Designing a minibinder against the translation repressor RelE

The target is the translation repressor RelE, from Pseudomonadota.

Target sequence: MTLQVVWTQTARLDLLEIIRYIAERSPGAARTIKNAIQAAPQSAAIAPYLYRHGRIPGTREIVVHPNYVVIYAVETDRIEVLNVLHARQCYPFV

Starting binder: RPFYTLEELFEIAKESLEPFKKAREFAEKNKDKFSKEYIEGLKQAIAIIAGWMKMIEEEMAAQ

Modelled complex:
Amino acid sequence: MTLQVVWTQTARLDLLEIIRYIAERSPGAARTIKNAIQAAPQSAAIAPYLYRHGRIPGTREIVVHPNYVVIYAVETDRIEVLNVLHARQCYPFV
Amino acid sequence: RPFYTLEELFEIAKESLEPFKKAREFAEKNKDKFSKEYIEGLKQAIAIIAGWMKMIEEEMAAQ
């Protein structure tokens, strides 16, 4: 049984900011990465507990791209996408 | 800072890959109990995870 995917407003804004950033440099890459990030929660909806637990209790993490991680939680009847993170920071902050 | 190193991203992807592979193997041995869509979804996830792992590995080698 496949759970419904729900995006929080925060996660939607995270995605928008990332895509705007990428599109300034490469509109083609922005489309490709947007599609990958939007598709990733579907795999979680099919198999909600197979992705690794996140750093935040109650969440799980999907590596979508070397630069992006999707954070989600499993609810009773749905997957909630909580954030899309720019995974790699300028390096003194890691 | 909650952001990830390349090594951490690789480990996250690697730790996710094996459960997906096991789930796919189990579902393929029990096809009468699982939809085609479920099995295809697992296969797609495996390919995607493996692809990102390879990209992360290449970036680690370039550093």

All structures and outcomes here are computed, so each verdict rests on a prediction rather than a measurement.

With the starting binder as our reference, what happens if we make L6G and I12F in its first helix? Predicted binding is far weaker. Binder Leu6 originally rests against target Arg88, and Ile12 against target Arg52, Glu61 and Val63, but the mutant cannot be placed reliably. Glycine removes a side chain and can loosen a helix, while phenylalanine may crowd its neighbours; either could be responsible.

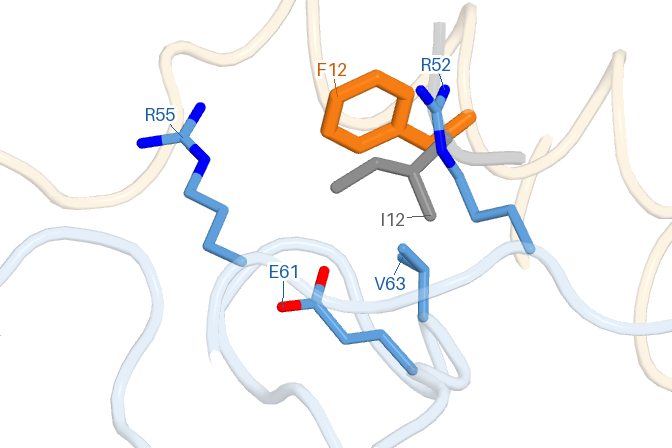
I12F beside target Arg52, Arg55, Glu61 and Val63, with the old side chain gray, the new one orange and target residues blue. In every panel, a dashed line is a polar contact in that particular model; the text goes by what most predictions agree on, which may be fewer bonds.

How about F3D in the binder's opening loop, with I56F in its second helix? This design is also predicted to bind much more weakly. In the reference, Phe3 hydrogen-bonds through its backbone to target Arg55, and Ile56 lies against target Pro66. Aspartate could in principle keep a backbone bond, so with no dependable mutant pose, the contacts leave the loss unexplained.

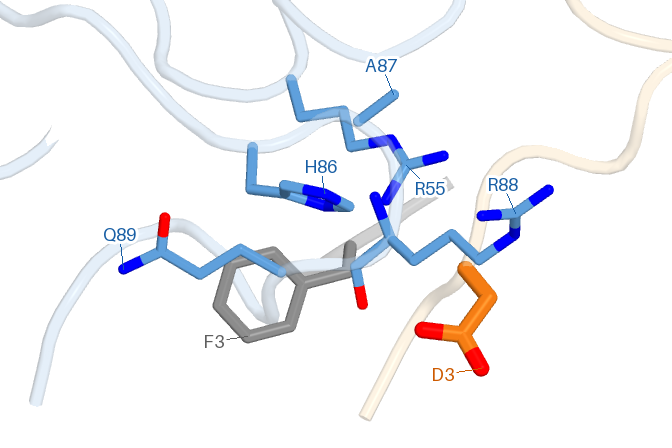
F3D near target Arg55, His86, Ala87 and Arg88.

What if we enlarge one side chain and shrink another, with L6W and F20A? Modelled binding weakens sharply, and the pose becomes uncertain. Binder Phe20 covers target Ala47, Leu50 and Tyr51, a hydrophobic patch that alanine probably cannot span. Tryptophan may also fit poorly beside target Arg88.

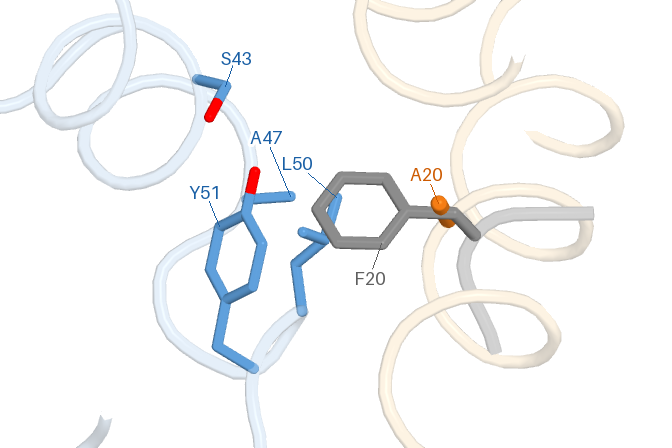
F20A with target Ser43, Ala47, Leu50 and Tyr51.

Does I48T, in the second helix, make a difference? Predicted binding is about the same, and we keep the reference. Neither isoleucine nor threonine makes a lasting contact with the target here, which may explain the tolerance.

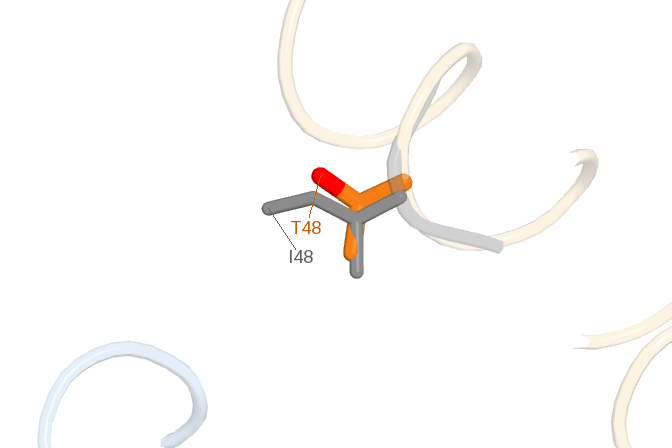
I48T, with no target residue close enough to draw.

What would you expect from E11Q and A23L, both in the first helix? The prediction is weaker binding. Binder Glu11 has no consistent partner on the target, and Ala23 only grazes target Leu50. These sparse contacts do not explain the result, and the mutant's placement is unclear.

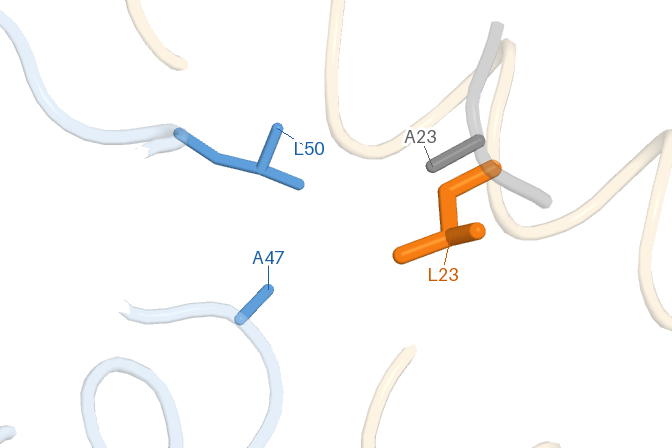
A23L near target Ala47 and Leu50.

And if Y4F removes a hydroxyl from the opening loop? Computed binding weakens, leaving no trustworthy pose. Binder Tyr4 sits among target Arg55, Glu61, Val69 and Ala87, with a hydrogen bond to Glu61 and a backbone pairing with Ala87. Because phenylalanine keeps the ring, losing the hydroxyl's bond to the glutamate is the likely cost.

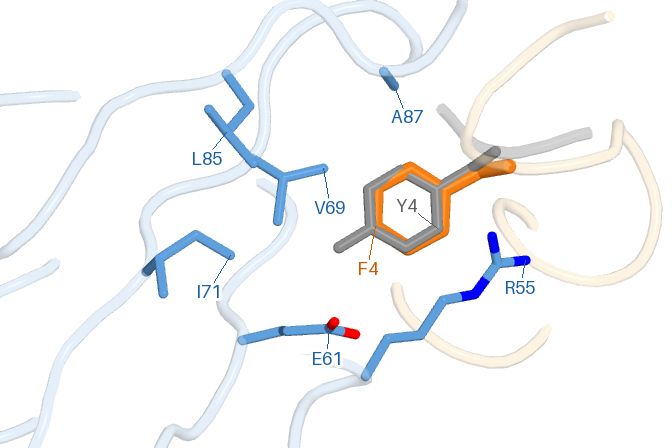
Y4F among target Arg55, Glu61, Val69 and Ala87.

How do L6F and F20N fare together? Far weaker binding is predicted, without a settled pose. Polar asparagine seems a poor substitute for the ring lying on target Leu50 and Tyr51. However, binder Leu6, next to target Arg88, changes too, so we cannot blame position 20 alone.

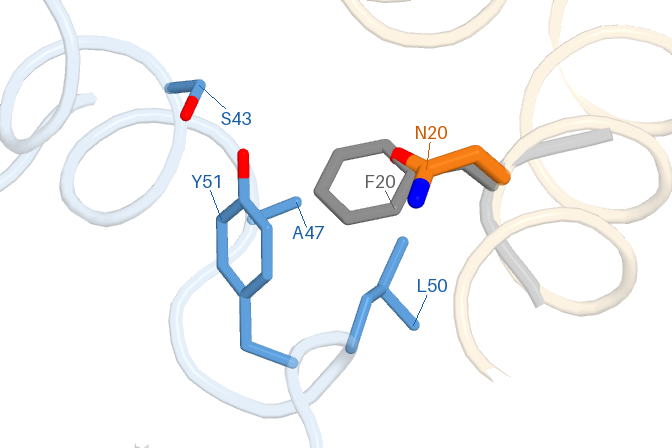
F20N laid onto the earlier design's pose, by target Ser43, Ala47, Leu50 and Tyr51.

What does Y4N do on its own? It makes predicted binding far weaker. Asparagine can form hydrogen bonds, but it is probably too short to reach target Glu61 as tyrosine does, and it has no ring to lay against target Arg55 and Val69. Although its pose is unresolved, the larger drop than with Y4F suggests that ring and hydroxyl both matter.

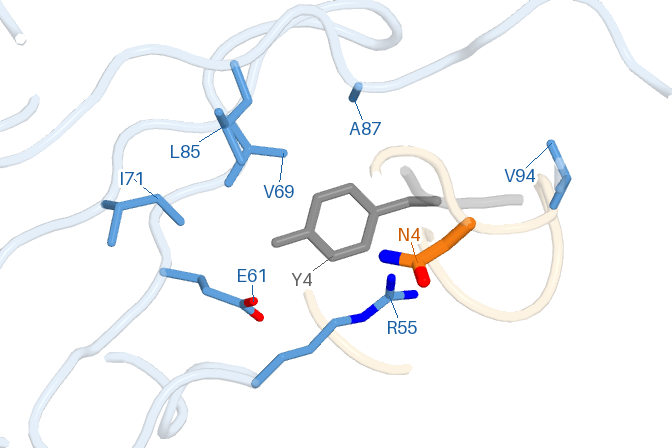
Y4N laid onto the earlier design's pose, among target Arg55, Glu61, Val69 and Ala87.

What about a larger ring, Y4W, combined with A23L? Binding comes out weaker in the prediction, and the new contacts are uncertain. Tryptophan lacks the hydroxyl that tyrosine offers target Glu61, but leucine near target Leu50 may contribute as well.

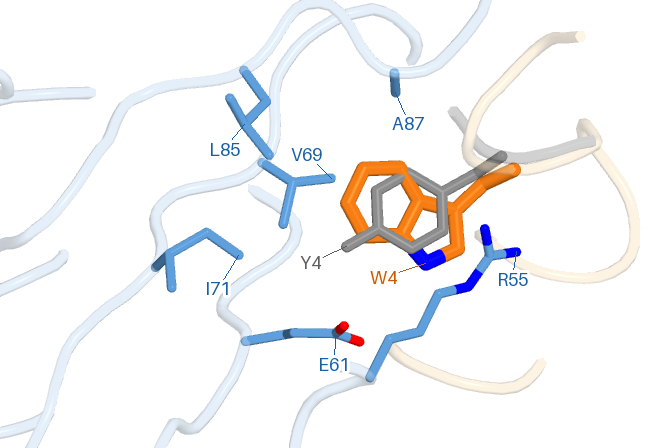
Y4W among target Arg55, Glu61, Val69 and Ala87.

Suppose we make two positions polar, with F3T and L6Q: what follows? Expected binding is much weaker. The binder's backbone bond to target Arg55 and its leucine against target Arg88 give way to no clear arrangement. Every design that replaces Leu6 has fared badly, yet each carries a second mutation, so its importance is only suggested.

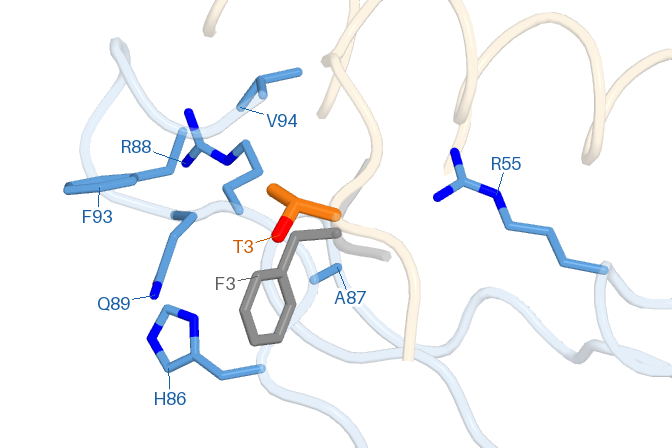
F3T laid onto the earlier design's pose, near target Arg55, His86, Ala87 and Arg88.

What comes of a valine in each helix, A13V and I49V? The pair weakens predicted binding. In the reference, Ala13 just brushes target Val63, and Ile49 leans on target Tyr51. Branching at position 13 or shorter reach at 49 could hurt, but there is no reliable pose to distinguish them.

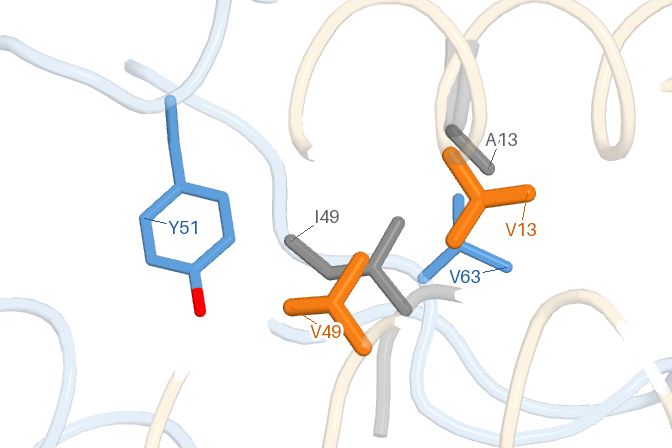
I49V and A13V with target Tyr51 and Val63.

How does the first helix take L9F and A13N? Predicted binding is far stronger, and this design becomes the reference. Where Leu9 touched target Ala87 and Arg88, Phe9 lies along target Val63, Val64, His65 and Pro66. Binder Asn13 hydrogen-bonds to the backbone of that same Val63. A broad ring and an amide plausibly suit a strand offering both packing surface and backbone groups, though neither mutation is tested alone.

The pose also shifts. Binder Pro2 meets target Pro66, while Phe3 pairs backbones with that proline and touches target Asn67. Binder Tyr4 gives up its packing against target Arg55 and Val69 and its backbone bond to Ala87.

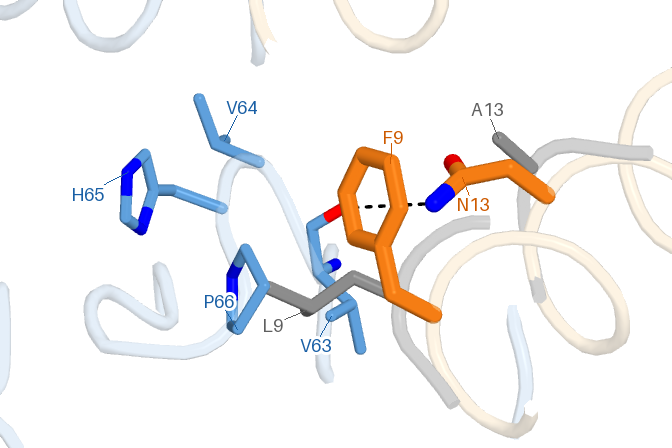
L9F and A13N by target Val63, Val64, His65 and Pro66, with the earlier binder laid onto this variant's pose.

What is the effect of P19D, further along that helix? Modelled binding is stronger, so Asp19 joins Phe9 and Asn13 in the reference. Both proline and aspartate touch target Leu50, while neighbouring binder Phe20 trades target Ile46 for Ser43. Removing a proline may relax the helix, since the contact at position 19 does not itself explain the gain.

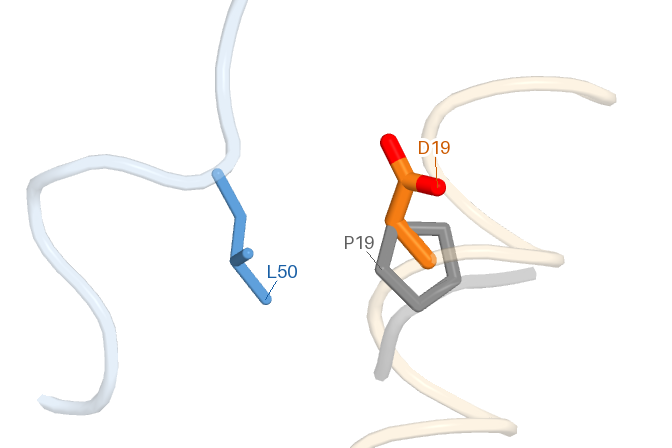
P19D beside target Leu50.

Where does I12Q leave us? With weaker predicted binding. Ile12 touches target Arg52 and Val63, whereas glutamine keeps only Arg52, suggesting that the valine needs a nonpolar partner. Elsewhere, binder Tyr4 loses a hydrogen bond to target Arg55, and Ile49 loses contact with target Tyr51.

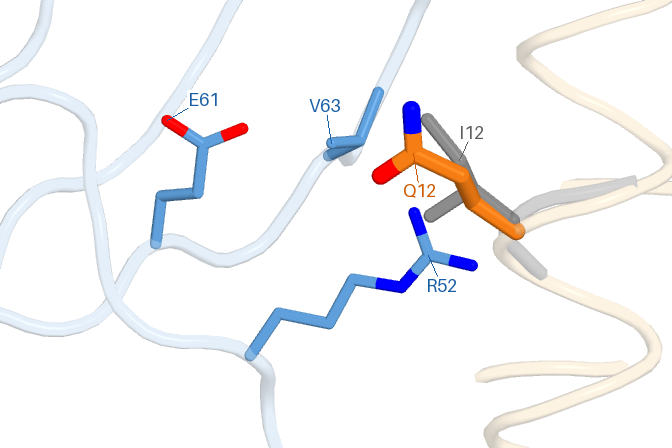
I12Q with target Arg52, Glu61 and Val63.

What do I48N and I49M do in the second helix? Together they weaken computed binding. In the current pose, Ile48 rests on target Ala39 and Ser43, and asparagine exchanges that packing for a hydrogen bond to Ser43. Met49 still reaches target Tyr51, but binder Trp52 loses its bond to target Ala36, and Met55 its packing there. The new hydrogen bond apparently cannot cover these losses.

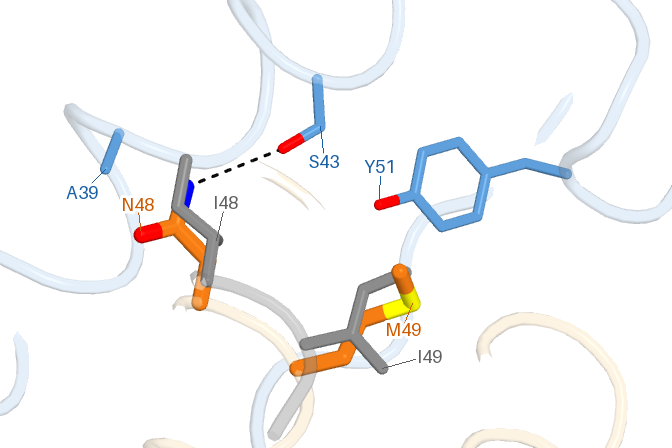
I48N and I49M with target Ala39, Ser43 and Tyr51.

And if we revisit I48T, now alongside W52Y? Predicted binding is essentially unchanged, and the reference stands. Thr48 keeps the contacts with target Ala39 and Ser43. Like tryptophan, Tyr52 touches target Ala36, Ala40 and Val64 and bonds to the Ala36 backbone. It loses target Ile62 but adds a bond to the Ala40 backbone, perhaps an even trade.

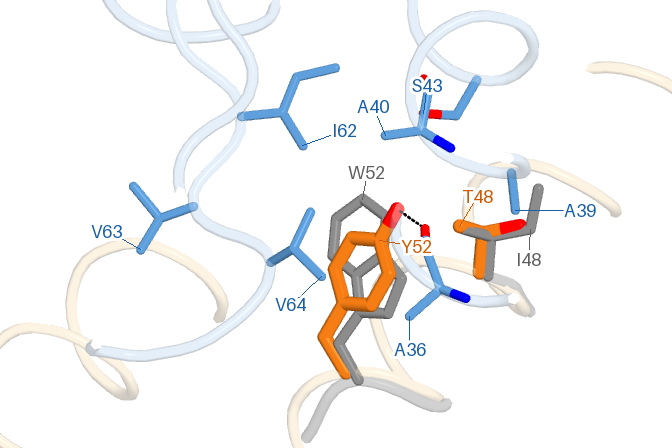
W52Y and I48T among target Ala36, Ala39, Ala40, Ser43, Ile62 and Val64.

What happens when A45V adds bulk to the second helix? The design is predicted to bind more weakly. Ala45 touches target Ser43, and valine reaches target Ile46 as well, but binder Phe20 and Ile48 both lose Ser43. The larger side chain may hold its neighbours away from the surface.

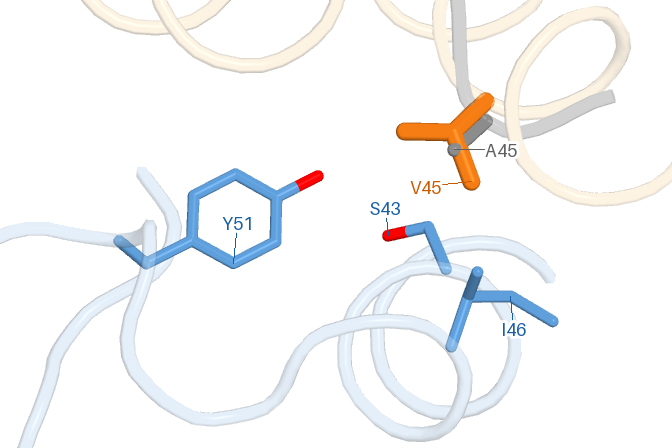
A45V with target Ser43, Ile46 and Tyr51.

The best design overall carries L9F, A13N and P19D, and its predicted binding is far stronger than the starting binder's.

Final binder: RPFYTLEEFFEINKESLEDFKKAREFAEKNKDKFSKEYIEGLKQAIAIIAGWMKMIEEEMAAQ

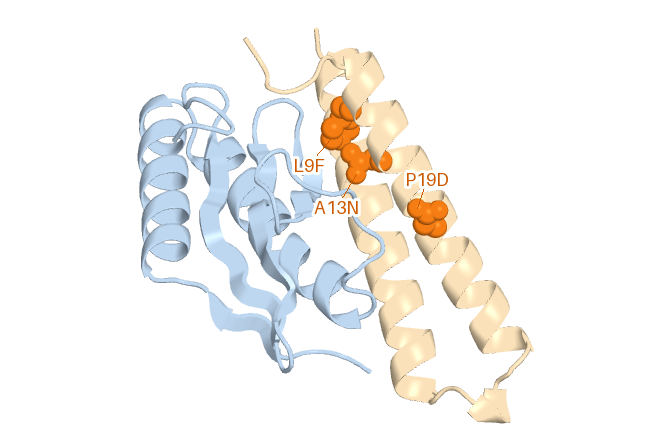
The final complex, with the target pale blue, the binder pale orange and the side chains changed by L9F, A13N and P19D as orange spheres.

So what does RelE want from a binder? Along the target stretch from Val63 to Pro66, the predictions favor aromatic Phe9 together with hydrogen-bonding Asn13, supported by nonpolar Ile12 and the backbone of binder residues 3 and 4. They favor tyrosine at position 4, bonded to target Glu61, although its replacements were tested only in the starting pose.

Around target Leu50 and Tyr51, the preferred design keeps hydrophobic Phe20 and Ile49, with aspartate rather than proline at 19. Against the target helix from Ala36 to Ser43, the predictions favor a small residue at 45, and accept isoleucine or threonine at 48 with an aromatic hydrogen-bond donor at 52. They discourage removing the binder's Tyr4 hydroxyl, making position 12 polar, and gaining one contact at the expense of the packing around it.